# Substitutions in a nanobody against a STAS/SEC14 domain-containing protein

The target is a STAS/SEC14 domain-containing protein from unclassified Betaproteobacteria.

Target sequence: MTFDLVWRKRGLVIHFKGVVDGKTLLSATYAVQSDKRFDELLYMVADYTDCSEFSASGIDLDQTIAMTIASSLTNAKFRLARVSTNPQVIAAADGYAAMPLNAFTVHTFPTLETAFEWLGVENL

Starting nanobody, numbered sequentially: QVQLVESGGGLVQAGGSLRLSCAASGSTGRIVIMGWYRQAPGKQRELVAAIRGETKKAYADSVKGRFTLSRDNAKNTVYLQMNSLKPEDTAVYYCNVFSLDLYWGQGTQVTVSS

All structures and changes in binding described here are computational predictions rather than experimental observations.

## Trial 1: I33L+L100G

The nanobody's I33, in CDR1, touches target M67, A70 and S71, while L100, in CDR3, rests on target Y30. The variant outperforms the starting design in silico and becomes the incumbent, on which subsequent substitutions are made. L33 keeps the M67 contact, and G100 only grazes target L26 and Y30. Fewer contacts do not explain a gain; glycine may relax the loop, but neither substitution can be credited alone.

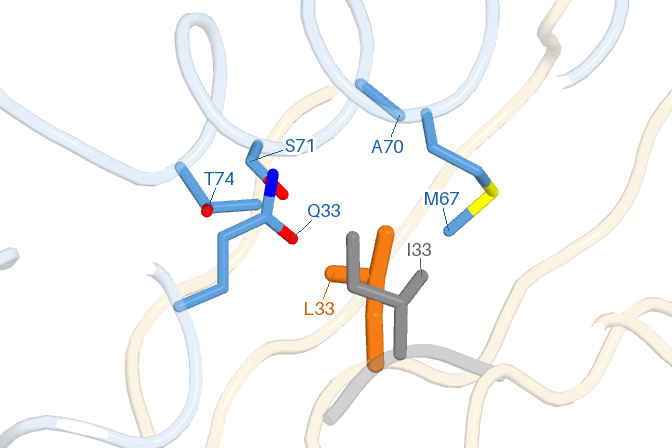
I33L, with the old side chain gray, the new one orange, and target Q33, M67, A70, S71 and T74 blue. These views use one predicted model apiece and draw its polar contacts as dashes; the text follows the consensus of the predictions, so the two can differ.

## Trial 2: R30K

In CDR1, R30 hydrogen-bonds through its backbone to target Y30, and also touches target S34 and bonds to its backbone. The variant performs on a par with the incumbent in silico and is set aside. Lysine reproduces these interactions, suggesting that either long, positively charged side chain serves.

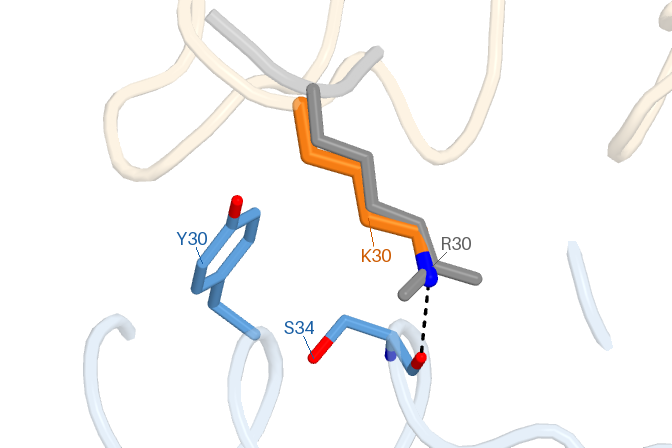
R30K beside target Y30 and S34.

## Trial 3: G29Y+K56R+K57T

G29, in CDR1, has no stable contact; in CDR2, K56 lies against target D39 and K57 brushes target T74. Together the substitutions outperform the incumbent in silico and are carried forward. Y29 now meets target Y30, R56 adds a salt bridge to D39 and a contact with T74, and T57 scarcely reaches target L73. Aromatic packing and better charge pairing are both plausible contributors.

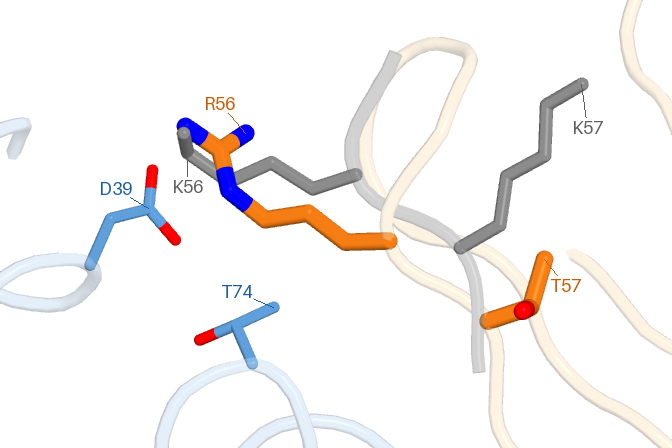
K56R+K57T with target D39 and T74.

## Trial 4: T57V+F98W

Binder T57 is marginal, near target L73, whereas F98, in CDR3, sits among target L26, T29, Y30, Q33 and M67. In silico, the pair underperforms by a wide margin. W98 has the same neighbours and V57 grazes target T74, but binder Y29 loses target Y30. The larger indole may crowd this site between helices and disturb CDR1, although valine could share the blame.

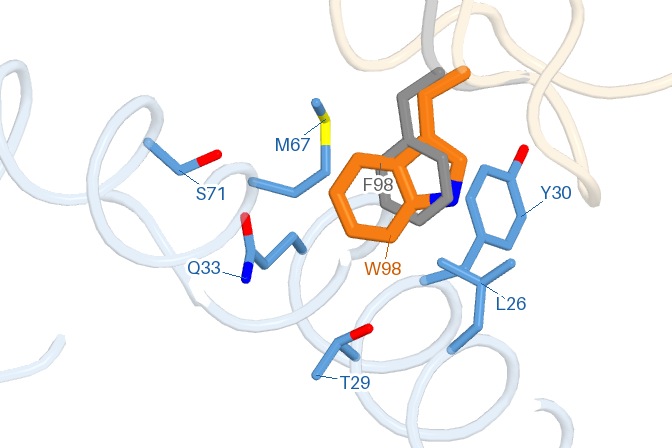
F98W among target L26, T29, Y30, Q33, M67 and S71.

## Trial 5: L33F+L102I

In the incumbent, L33 contacts target M67 and A70, and L102, in CDR3, contacts target L26, Q63 and M67. This variant underperforms in silico and is dropped. Both new residues keep the same partners, so the contacts offer no explanation. A poorer fit around M67, perhaps from the rigid phenyl ring, is one possibility.

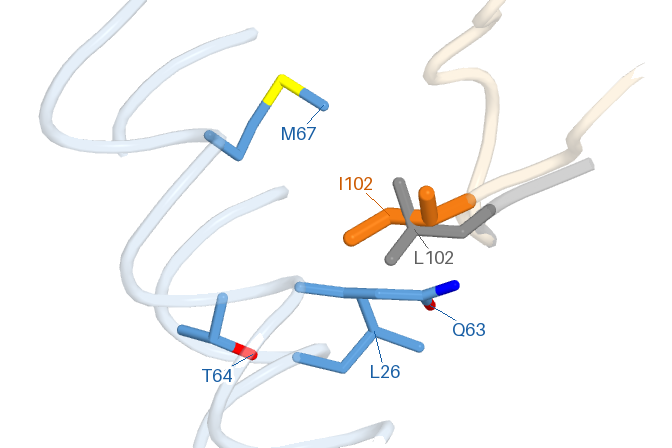
L102I with target L26, Q63, T64 and M67.

## Trial 6: A58I+F98M

A58, in CDR2, touches target L73, and binder F98 spans from target L26 and Y30 to M67. The combination underperforms severely in silico. No reliable binding pose emerges, so new contacts cannot be assigned. Isoleucine may be too bulky beside L73, or flexible methionine may replace a flat ring poorly.

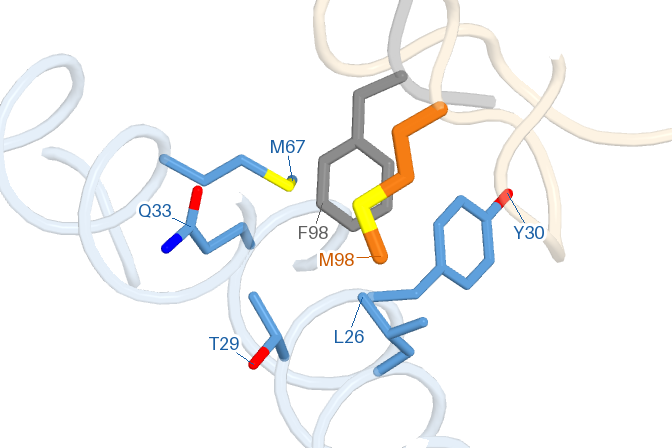
F98M with target L26, T29, Y30, Q33 and M67.

## Trial 7: V32Y+F98I

V32, in CDR1, lies against target Y30, Q33 and S34, sharing Y30 and Q33 with binder F98. The incumbent far outperforms this variant in silico. Its placement on the target is uncertain; enlarging one side chain while shrinking and branching the other could spoil the fit along their shared helix.

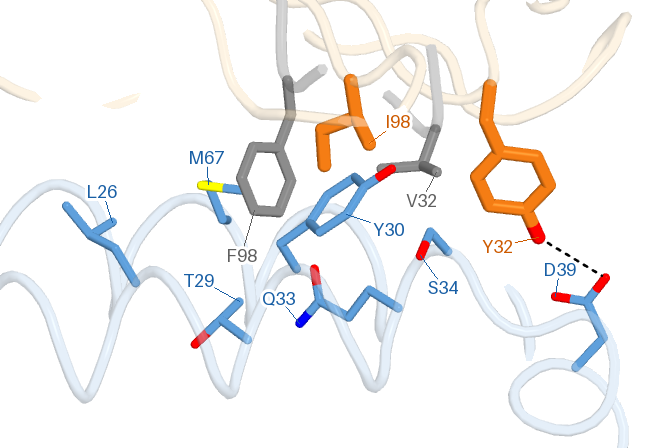
V32Y+F98I with target residues including Y30, Q33, S34 and M67.

## Trial 8: T57D+F98W+G100R

Binder T57 and G100 only skim target L73 and Y30, respectively, while F98 nestles between target Y30 and M67. The result is marked underperformance in silico, with no dependable pose. Tryptophan is common to this trial and trial 4, which casts suspicion on it, but the added charges may also matter.

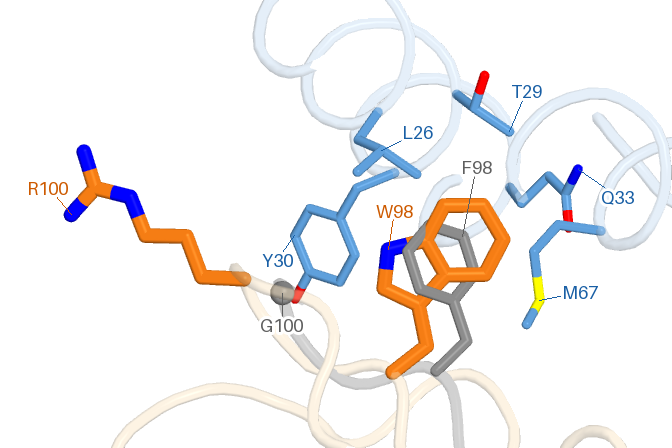
F98W+G100R near target L26, T29, Y30, Q33 and M67.

## Trial 9: R52E+N96S+F98S

R52, in CDR2, forms a salt bridge with target D39, hydrogen-bonds to the Q33 backbone and touches F38 and T74. In CDR3, N96 meets target M67, which also borders the site filled by F98. The variant greatly underperforms in silico and cannot be positioned with confidence. Glutamate would be expected to repel D39, and the serines probably leave space unfilled around M67.

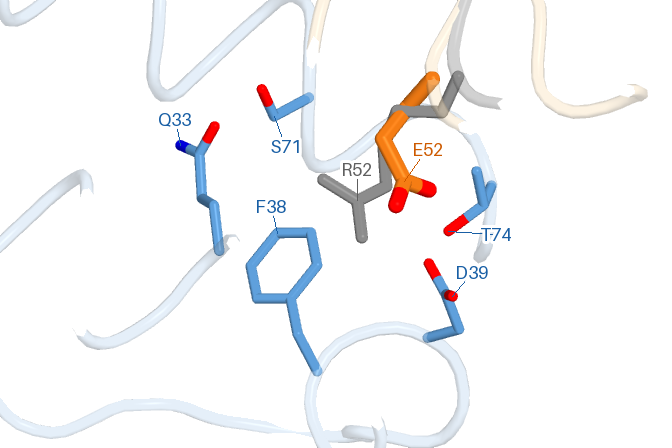
R52E, with the variant laid onto the incumbent's pose, near target Q33, F38, D39, S71 and T74.

## Trial 10: R30K

The substitution of trial 2 recurs in the incumbent from trial 3, where R30 still bonds to target Y30 and S34. Performance in silico is essentially unchanged, and arginine stays. This time K30 keeps only its backbone bond to Y30, suggesting that the S34 interaction contributes little.

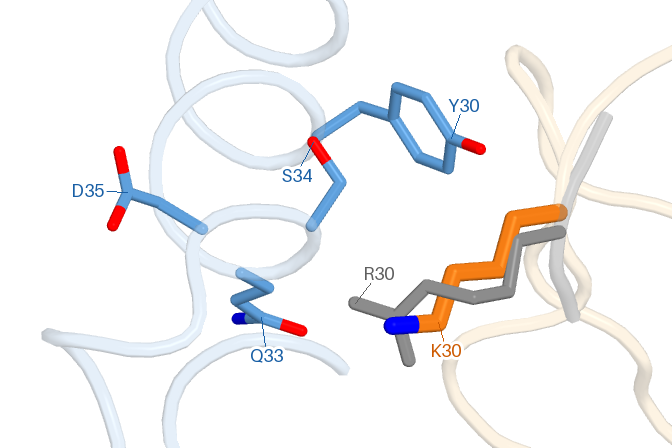
R30K alongside target Y30, Q33, S34 and D35.

## Trial 11: L102I

Binder L102 rests against target L26, Q63 and M67. With isoleucine there, the design outperforms the incumbent in silico by a large margin and replaces it. I102 has the same partners, but elsewhere binder L33 gains target S71, framework L47 reaches target M99, and framework W104 hydrogen-bonds to target Q63. Branching nearer the backbone may let the nanobody seat more closely. Because trial 5 shares this parent, its loss now points to L33F, at least in combination with I102.

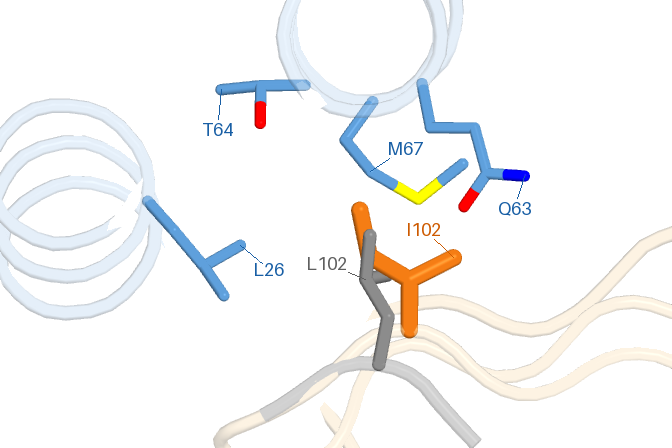
L102I against target L26, Q63, T64 and M67.

## Trial 12: R30H+G100Y+D101I

Binder R30 bonds to target Y30 and S34; in CDR3, G100 lightly brushes target L26 and Y30, and D101 just reaches L26. In silico, the variant falls far short of the new incumbent. Y100 settles on Y30 and I101 on L26, but H30 keeps only the Y30 bond, and binder Y29, L33 and L47 lose target Y30, M67 and M99, respectively. Added bulk in CDR3 may gain local contact at the expense of the wider fit.

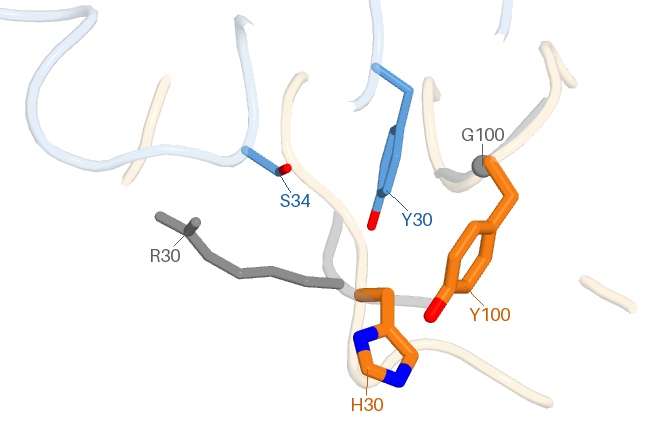
R30H+G100Y beside target Y30 and S34.

## Trial 13: N96D+F98S

Binder N96 and F98 both contact target M67, with F98 also covering L26, T29, Y30 and Q33. The pair underperforms heavily in silico. D96 retains M67, but S98 hardly reaches the target and the pose moves. Despite new contacts with target A70 and A98, binder Y29 and R30 lose their interactions with Y30 and S34. Removing the ring probably removes an anchor, and a charge beside methionine may add to the cost.

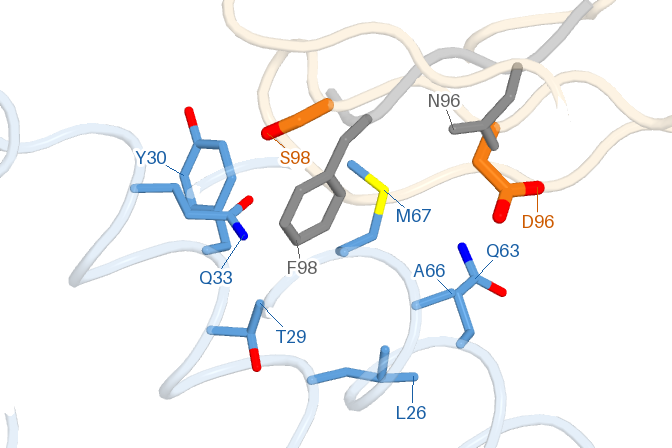
N96D+F98S with target residues including L26, Y30, Q33, Q63 and M67.

## Trial 14: R30G+N96E+I102N

Binder R30 bonds to target Y30 and S34, N96 touches target M67, and I102 meets target L26, Q63 and M67. Here the incumbent strongly outperforms the variant in silico. G30 keeps only the Y30 bond, E96 stays on M67, and N102 bonds to Q63 and touches M67 but loses L26. Burying polar groups against this largely nonpolar patch likely costs more than the new hydrogen bond returns, and glycine may loosen CDR1.

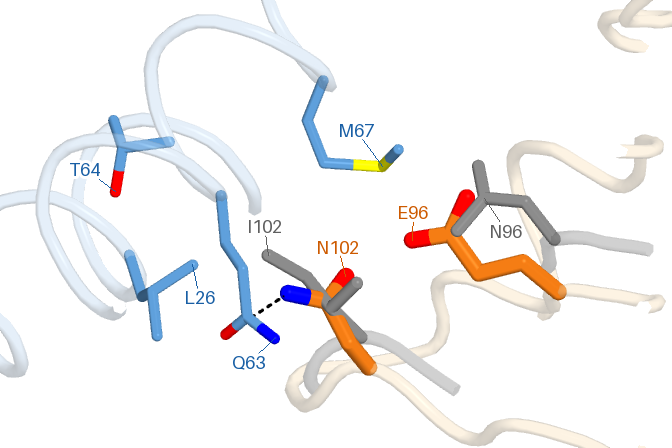
N96E+I102N with target L26, Q63, T64 and M67.

## Trial 15: Y29F+R52K+S99G

Binder Y29 lies on target Y30, which S99, in CDR3, merely grazes; R52 pairs with target D39 and touches F38 and S71. The variant underperforms sharply in silico. F29 and G99 preserve the old contacts, as does K52, which adds a bond to the target Q33 backbone. Elsewhere, binder R56 and D101 gain contacts while L47, A58 and N96 lose some. These mixed changes do not readily explain so large a decline.

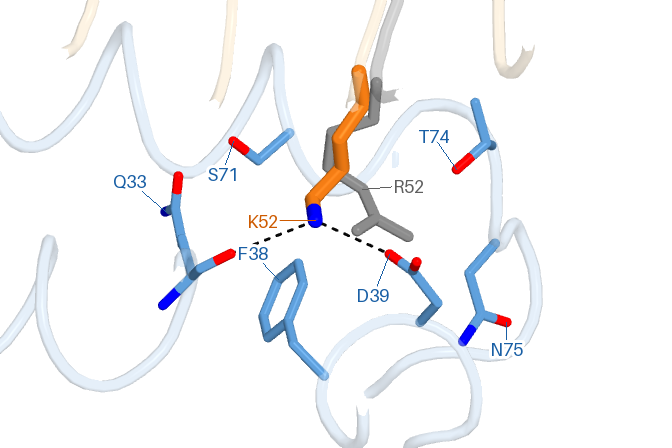
R52K among target Q33, F38, D39, S71, T74 and N75.

## Trial 16: S99R

Binder S99 makes only glancing contact with target Y30. The arginine variant underperforms in silico, leaving the incumbent in place. R99 engages Y30 no better; binder L33 and R56 gain target A70 and T74, while L47 loses target M99. The cause is unclear, though a long charged side chain without a partner may burden the loop.

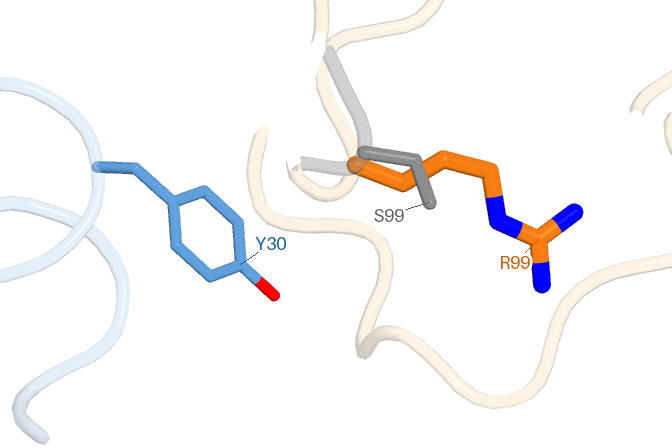
S99R next to target Y30.

## The final design and the target's preferences

The best design is that of trial 11, carrying G29Y+I33L+K56R+K57T+L100G+L102I. It far outperforms the starting nanobody in silico, and its interface is predicted with confidence.

Final sequence: QVQLVESGGGLVQAGGSLRLSCAASGSTYRIVLMGWYRQAPGKQRELVAAIRGETRTAYADSVKGRFTLSRDNAKNTVYLQMNSLKPEDTAVYYCNVFSGDIYWGQGTQVTVSS

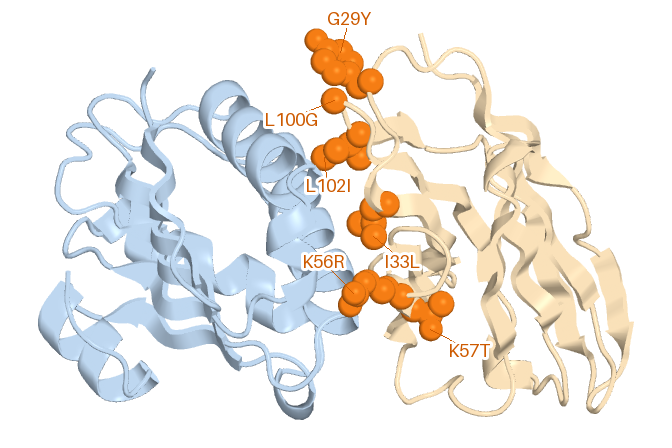
The final complex, with the target pale blue, the nanobody pale orange and side chains that differ from the start as orange spheres.

The predictions favor closely fitted hydrophobic side chains around target L26, Y30 and M67: phenylalanine at binder position 98, isoleucine at 102 and leucine rather than phenylalanine at 33. I102 is the only gain traced to a single substitution. Every variant lacking F98 fares far worse, although each also carries other changes.

Around this core, the favored design sets R52 and R56 against target D39, with R56 also bridging to E40. Binder Y29, V32 and the backbone of position 30, where arginine and lysine serve alike, hold target Y30, while framework Y37, L47 and W104 line the helix from target Q63 to A70. The predictions favor keeping S99 and G100 small, and they disfavor combinations that put acidic residues at binder positions 52 or 96, polar residues at 98 or 102, or extra bulk at 32 or 58.